# Designing a minibinder against a PIN domain-containing protein

The binder covers a mostly helical surface of its target, a PIN domain-containing protein, where nonpolar and aromatic side chains lie among charged ones. All structures here are computed, and every change in binding is a model's judgment of a predicted interface, with nothing measured.

Target sequence: MRTIFIDTWGWINLFNRQECHHQQVSQIYQDIRNTHGTIITTDYVLDEVYTLLFKRVPFETAQKALEAISEAIERGYVSVIWMTPERFEATQELRRKFHDKPNISFTDLSSMVVMRELGISEILTGDAHFTHVGMGFVLLP

Starting binder, 94 residues: SDRSELERLMQRYIDLYFDIIADLSDEEERRRAQAAYARELKKLAEEGDLKGAFFLIEDLFIALMVMDVDDEGQDRAFDLWLEIKALYRRVARQ

Computed backbone of the complex, before any changes:
């Protein structure tokens, strides 16, 4: 069973057809669904997604994306991991460890914490920061 | 009845979905898939498996929203989906 993490970049590329990686991202998403794999994301990621979609795409496109994400969560294709105080503290520790990389967002660090906790190595992202931290992450596409 | 109307809307969704994706797929494969979905819907409805029927349509909805298809078609499918979801929730509450 394949489990992947999808970050903000992945969700935006999935629902905004004008993104140059849209077709590759859509294919990966469909392959995971078709093989009954699991998609992991976080509440912090979805906060960014819901904010950015309504800023970048027409209302109807954003509305469709929100509905599709909600249904995927209800069906169990997508599992949302909630930030707990423990995960927040672990994220602060990563912030300190990677003080030399201030451009890695707190949301990205929180995603790394969740991926480590759950043993997930594959992430649907265009953000090379995930390979720069030496935690064994593999970028999709 | 609400159950009969729900089944009709679900079949309409299947037909709309395959019409929207006509340019993205091999015609022969599309026709076989459309027939398979219609048969499965009819089977689930005859068995009284309303939740299974709803999940069948939900899978098509989730897939369609991430496809590179015509915006007008996708919007029509979205509107029909909302109608199906609302009716399903009403029937499932009973």
């Amino acid at each position: 069973m394949r489990t992947i993490f999808i970050d903000t970049w992945g969700w935006i590329n999935l629902f905004n057809r004008q993104e140059c990686h849209h077709q590759q991202v859509s294919q990966i998403y469909q392959d995971i669904r078709n093989t009954h794999g699991t998609i992991i994301t976080t509440d912090y990621v979805l906060d960014e997604v819901y904010t950015l979609l309504f800023k970048r795409v027409p209302f109807e496109t954003a509305q469709k994306a929100l509905e599709a994400i909600s249904e995927a969560i209800e069906r169990g294709y997508v599992s949302v991991i909630w930030m707990t105080p423990e995960r927040f503290e672990a994220t602060q520790e990563l912030r300190r460890k990677f003080h030399d990389k201030p451009n890695i967002s707190f949301t990205d660090l929180s995603s790394m914490v969740v991926m480590r906790e759950l043993g997930i190595s594959e992430i649907l992202t265009g953000d090379a920061h995930f390979t720069h931290v030496g935690m064994g992450f593999v970028l999709l596409p | 009845s609400d159950r009969s109307e729900l089944e009709r809307l679900m079949q309409r969704y299947i037909d709309l979905y395959f019409d929207i994706i006509a340019d993205l797929s091999d015609e022969e494969e599309r026709r076989r898939a459309q027939a398979a979905y219609a048969r499965e819907l009819k089977k689930l409805a005859e068995e009284g498996d309303l939740k299974g029927a709803f999940f069948l349509i939900e899978d098509l909805f989730i897939a369609l929203m991430v496809m590179d298809v015509d915006d007008e078609g996708q919007d029509r499918a979205f509107d029909l989906w909302l109608e199906i979801k609302a009716l399903y929730r009403r029937v499932a509450r009973q």

The binder's third helix lays Phe61, Ile62, Met65 and Val66 across target residues including Phe15, Tyr29, Ala68 and Ala72. The following loop meets target Arg17, and the fourth helix runs along target Lys64, Glu67 and Glu71. Every swap is in the binder, and each round is compared with the best design so far.

## Round 1

With phenylalanine in place of Trp81 and methionine in place of Leu82, predicted affinity rises. Both swaps are kept. Phe81 gives up tryptophan's hydrogen bond to target Glu67 but still rests on target Glu71, while Met82 packs against Glu67, which leucine only grazed. The smaller ring and flexible neighbor may fit better together.

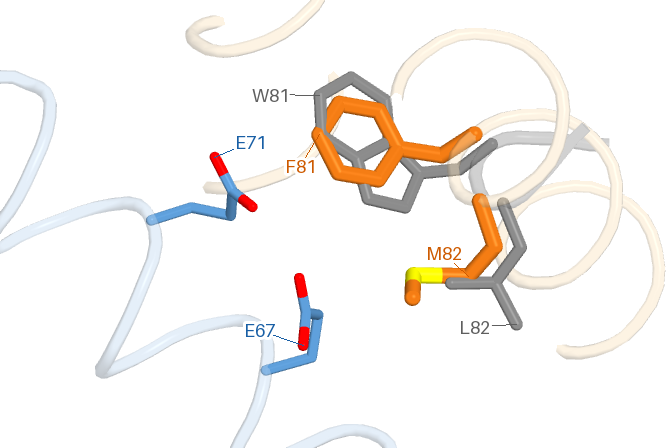
Phe81 and Met82 by target Glu67 and Glu71, with old side chains gray, new ones orange and target residues blue. Throughout, dashed lines are the polar contacts of just the one model drawn; the text goes by what most predictions agree on, which may be fewer bonds.

## Round 2

Alanine in place of Gln74 and serine in place of Asp75 are predicted to bind far worse. Position 74 loses its hydrogen bond to target Lys64, and position 75 trades a salt bridge with that lysine for a hydrogen bond. Leaving its positive charge less well paired may be costly.

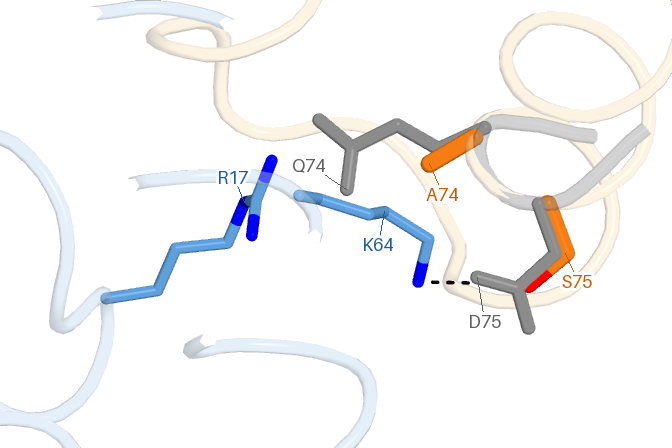
Ala74 and Ser75 with target Arg17 and Lys64.

## Round 3

Serine in place of Asp59, with tryptophan in place of Phe61, comes out far behind in the prediction. No reliable pose emerges. Asp59 pairs with target Arg75 and hydrogen-bonds to target Tyr77, while Phe61 covers target Glu67, Ala68 and Glu71. Lost charge or added bulk could be responsible.

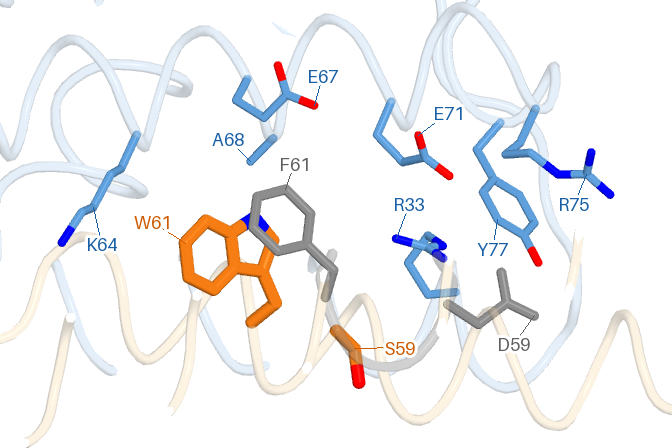
Ser59 and Trp61 with target residues including Ala68, Arg75 and Tyr77.

## Round 4

Lysine in place of Ala38, aspartate in place of Phe55 and arginine in place of Glu58 give what is expected to be a stronger binder. All three carry forward. Glu58 sat near the like charges of target Glu71 and Glu74, whereas Arg58 forms a salt bridge with Glu71. Asp55 adds one with target Arg75, and Lys38 makes no lasting contact. Better charge matching is the likely explanation.

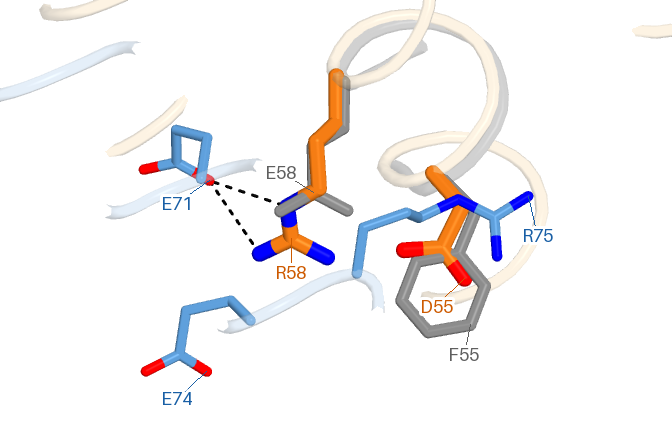
Asp55 and Arg58 with target Glu71, Glu74 and Arg75.

## Round 5

Glutamine in place of Arg58 and leucine in place of Met82 leave predicted affinity about level, so neither is adopted. Gln58 hydrogen-bonds to target Glu71 and Glu74, and Leu82 packs on target Glu67. Avoiding repulsion at position 58 may matter more than forming a salt bridge.

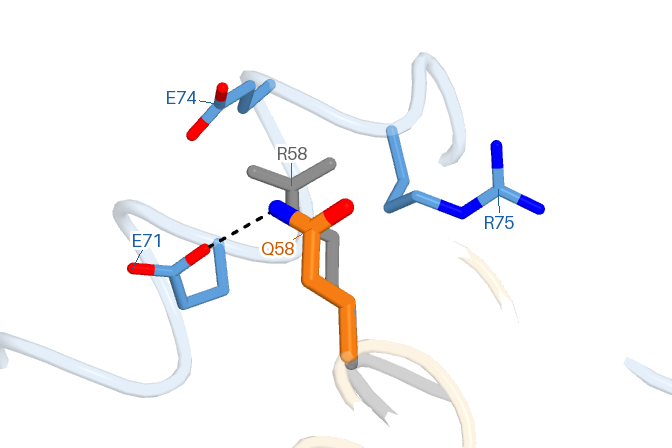
Gln58 with target Glu71, Glu74 and Arg75.

## Round 6

Predicted affinity falls with asparagine in place of both Ile62 and Asp75. Asn62 gains a hydrogen bond to target Tyr77 but loses contact with target Tyr29 and Ala72, suggesting that a polar amide fills this nonpolar spot poorly. Asn75 also reduces the salt bridge with target Lys64 to a hydrogen bond.

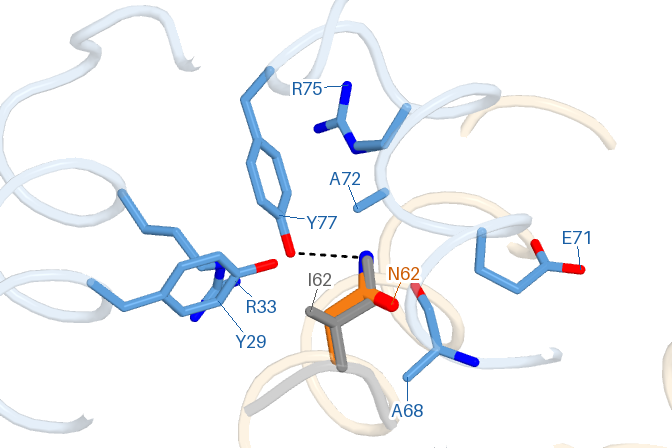
Asn62 with target residues including Tyr29, Ala72 and Tyr77.

## Round 7

Tyrosine in place of Asp55, asparagine in place of Arg58 and tryptophan in place of Gln74 are expected to make a much weaker binder. The model finds no trustworthy pose. The swaps remove the charged partners of target Arg75 and Glu71 and put a large ring where glutamine bonded to target Lys64, but their effects cannot be separated.

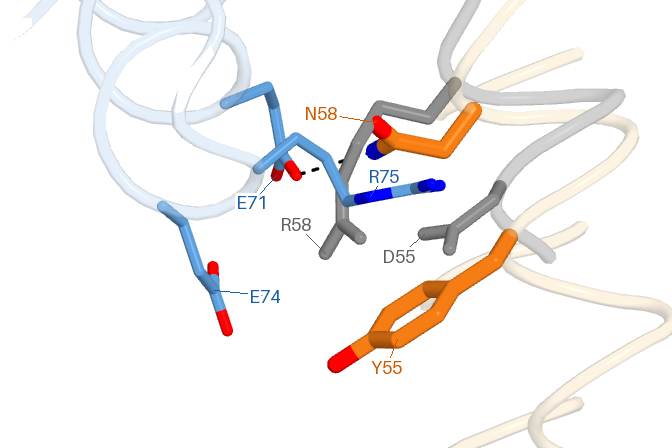
Tyr55 and Asn58 with target Glu71, Glu74 and Arg75.

## Round 8

With aspartate in place of Met65 and glutamate in place of Asp71, predicted affinity falls sharply. Asp65 still touches target Ala68 but loses methionine's packing on target Lys64, and a charge is probably costly in this sheltered position. The binder's new Glu71 only brushes target Arg17, where aspartate made a salt bridge.

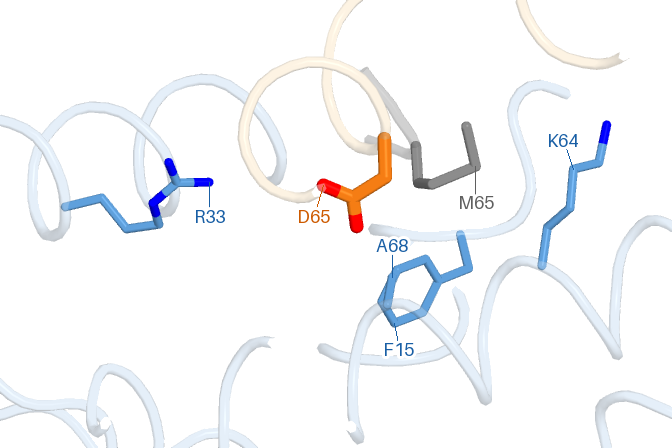
Asp65 with target Phe15, Arg33, Lys64 and Ala68.

## Round 9

Histidine in place of Phe78 and asparagine in place of Phe81 are predicted to bind much worse. The binder has no dependable placement. Phe78 lies across target Gln63, Lys64 and Glu67, and Phe81 on target Glu71. Such residues have nonpolar stems, which phenylalanine probably covers better than smaller, polar groups do.

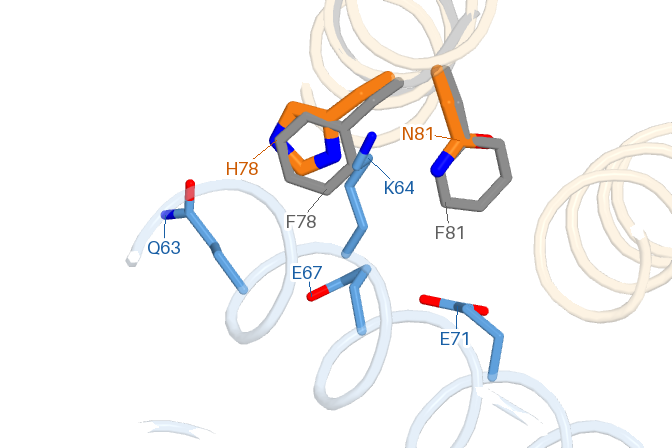
His78 and Asn81, laid onto the earlier pose, with target Gln63, Lys64, Glu67 and Glu71.

## Round 10

Threonine in place of Ile62, alongside glutamate in place of Asp75, comes out behind in the prediction. Thr62 hydrogen-bonds to target Arg33 but no longer packs on target Tyr29 or Tyr77. Since position 75 keeps its salt bridge with target Lys64, the lost aromatic contacts look the likelier cause.

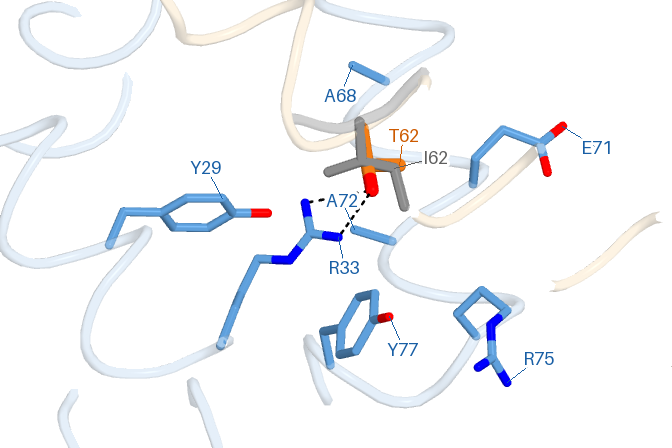
Thr62 with target residues including Tyr29, Arg33 and Tyr77.

## Round 11

The design with methionine in place of Ala63 and alanine in place of Gln74 is predicted to bind better. It becomes the best design so far. Met63 reaches target Gln30 and Arg33, where alanine had no stable contact, and Ala74 still packs on target Lys64 without a hydrogen bond. Ala74 also appeared in round 2, which points to losing Asp75 as the trouble there, though the backgrounds differ.

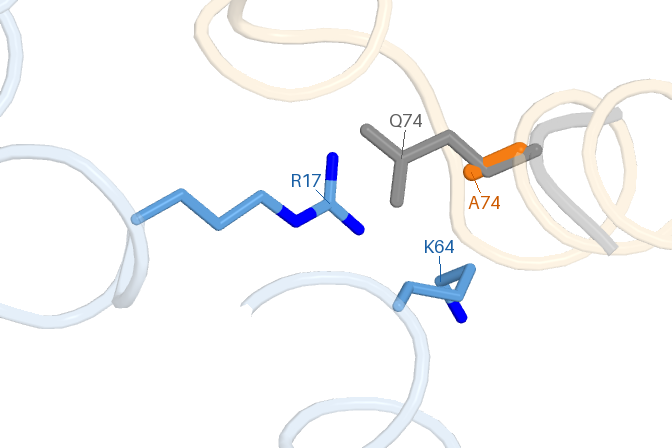
Ala74 with target Arg17 and Lys64.

## Round 12

Tyrosine in place of Asp70 and glutamate in place of Phe78 bring a steep fall in predicted affinity. Position 70 hardly meets target Arg17 either way. Glu78 loses the ring's broad packing, only skims target Lys64 and may be repelled by target Glu67. The binder shifts, pulling its Phe61 off target Glu67 and Ala68.

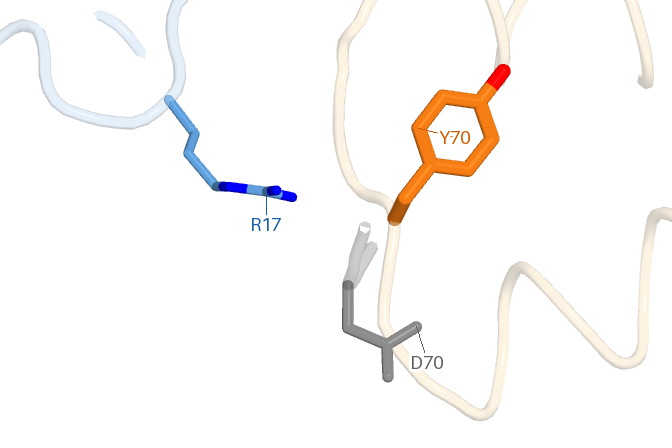
Tyr70 with target Arg17.

## Round 13

Alanine in place of Asp55, threonine in place of Phe61 and phenylalanine in place of Ile62 come out far behind in the prediction. No convincing complex forms. Threonine may cover too little around target Ala68, and phenylalanine may crowd the space by target Tyr29 and Ala72. Asp55's contact with target Arg75 is altered too, so the cause stays open.

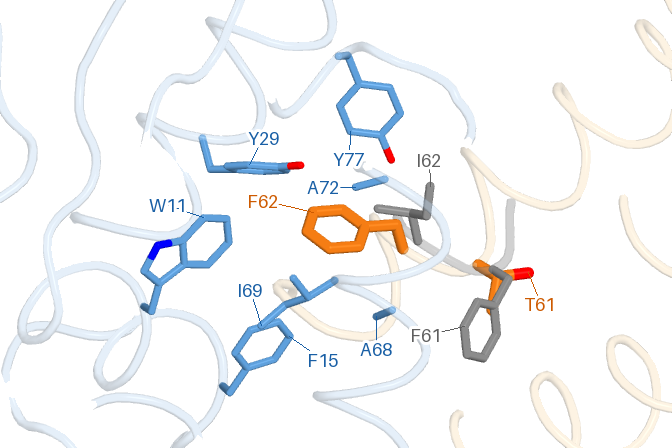
Thr61 and Phe62 with target residues including Tyr29, Ala68 and Ala72.

## Round 14

Predicted affinity rises with alanine in place of Leu64 and leucine in place of Met67. Both are retained. Leu67 settles against target Gln30, which methionine scarcely reached, while position 64 has no steady target contact before or after. Nearby, binder Met63 gains packing on target Tyr29 and Val66 a backbone hydrogen bond to target His22, suggesting a snugger helix end.

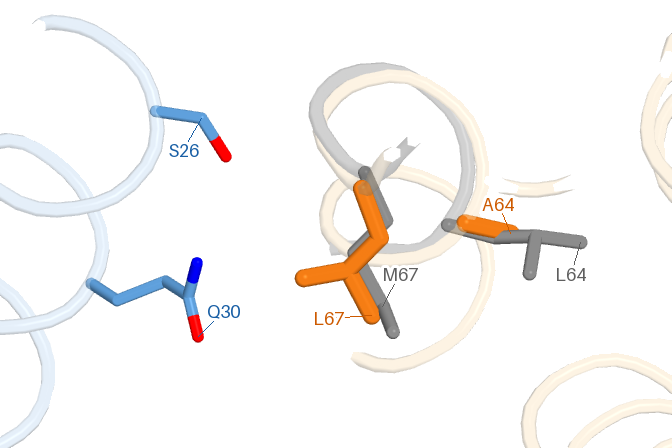
Ala64 and Leu67 with target Ser26 and Gln30.

## Round 15

With tryptophan in place of Ala74 and serine in place of Phe78, the design is expected to be a far weaker binder. Trp74 adds contact with target Arg17, but Ser78 keeps only target Lys64, losing Gln63 and Glu67. This fits a need for the ring at 78, although tryptophan at 74, also present in round 7, may contribute.

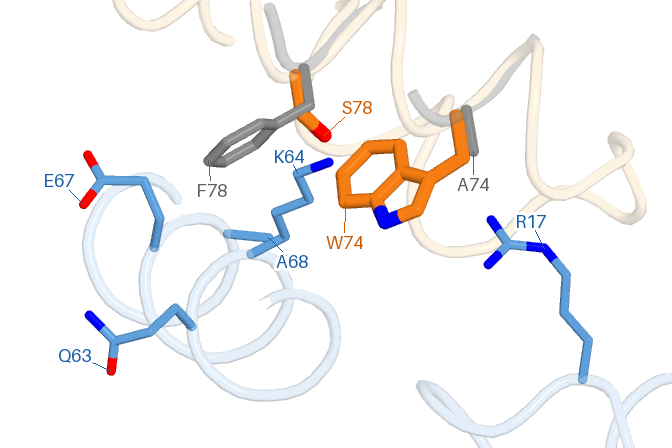
Trp74 and Ser78 with target residues including Arg17, Lys64 and Glu67.

## Round 16

Glycine in place of Ser1, tyrosine in place of Asp55 and lysine in place of Met82 are predicted to bind worse. Position 1 has no regular target contact, Tyr55 still leans on target Arg75, and Lys82 still packs on target Glu67. These contacts do not explain the decline.

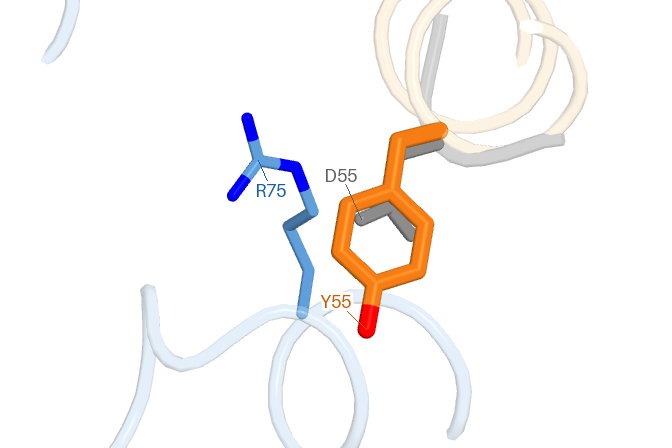
Tyr55 with target Arg75.

## Round 17

Glutamate in place of Asp59 and proline in place of Val66 send predicted affinity down heavily. Glu59 preserves the bonds to target Arg75 and Tyr77. Pro66 touches only target Leu14, losing valine's packing on Phe15, Ser26 and Tyr29 and its backbone hydrogen bonds to His22 and Ser26. Proline, which distorts helices, is the likelier cause.

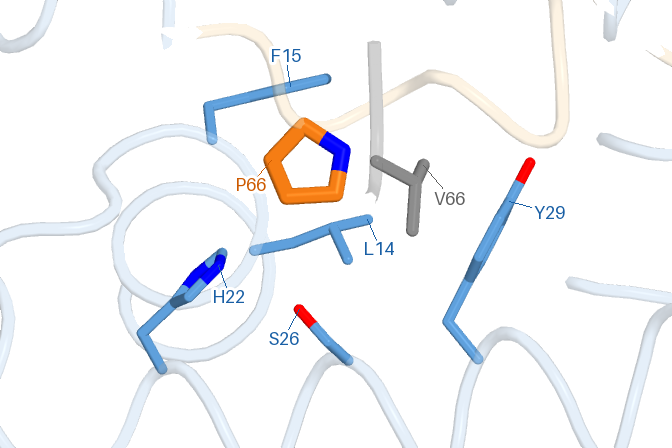
Pro66 with target Leu14, Phe15, His22, Ser26 and Tyr29.

## Round 18

Leucine in place of Asp68 and tyrosine in place of Lys85 come out a long way behind in the prediction. The pose is too uncertain to read. Leucine cannot make aspartate's hydrogen bond to target Gln23, nor can tyrosine make lysine's salt bridges with target Glu67 and Glu71. Either loss could matter.

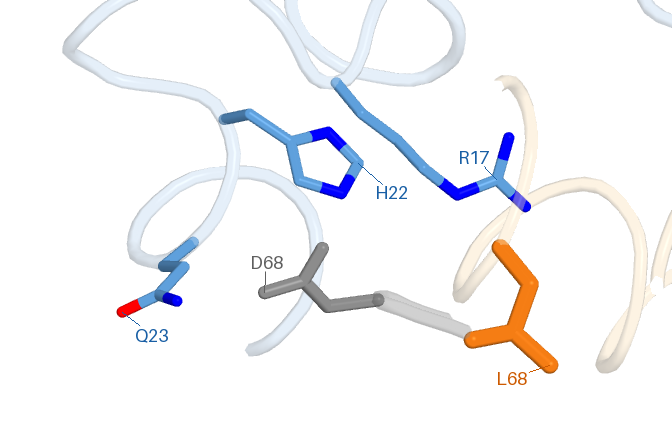
Leu68, laid onto the earlier pose, with target Arg17, His22 and Gln23.

## What this target wants

The best design overall comes from round 14 and combines the swaps of rounds 1, 4, 11 and 14. Its interface is confidently modelled, and it is predicted to bind far better than the start.

Final binder: SDRSELERLMQRYIDLYFDIIADLSDEEERRRAQAAYKRELKKLAEEGDLKGAFDLIRDLFIMAMVLDVDDEGADRAFDLFMEIKALYRRVARQ

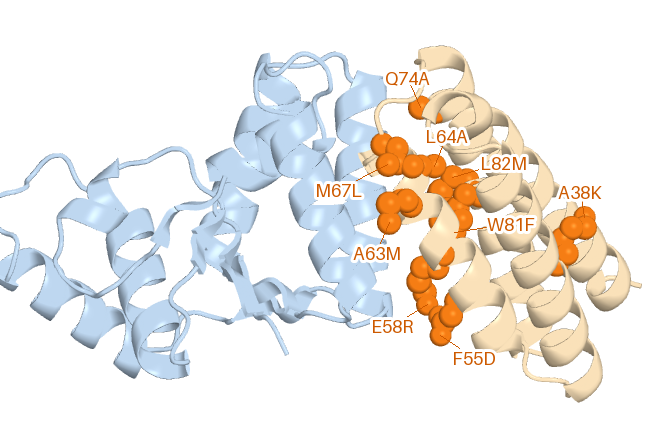
The final complex, with the target pale blue, the binder pale orange and side chains that differ from the start as orange spheres.

Because swaps came in groups, individual preferences remain inferences. The predictions favor a nonpolar core on the binder's third helix: Phe61 and Met65 over target Ala68, Ile62 against target Tyr29, Ala72 and Tyr77, and Val66 by target Leu14 and Phe15. Binder Met63 and Leu67 extend it toward target Tyr29 and Gln30. On the fourth helix, they favor phenylalanine at 78 and 81, with methionine or leucine at 82, covering the stems of target Lys64, Glu67 and Glu71. Alanine suffices at binder position 74.

Around that core, the predictions favor matched charges: binder Asp55 and Asp59 near target Arg75, Asp75 against target Lys64, arginine or neutral glutamine at 58 facing target Glu71, and Lys85 between target Glu67 and Glu71. They argue against an acid at binder position 58, polar or charged replacements at 62, 65 and 78, proline at 66 and probably tryptophan at 61 or 74.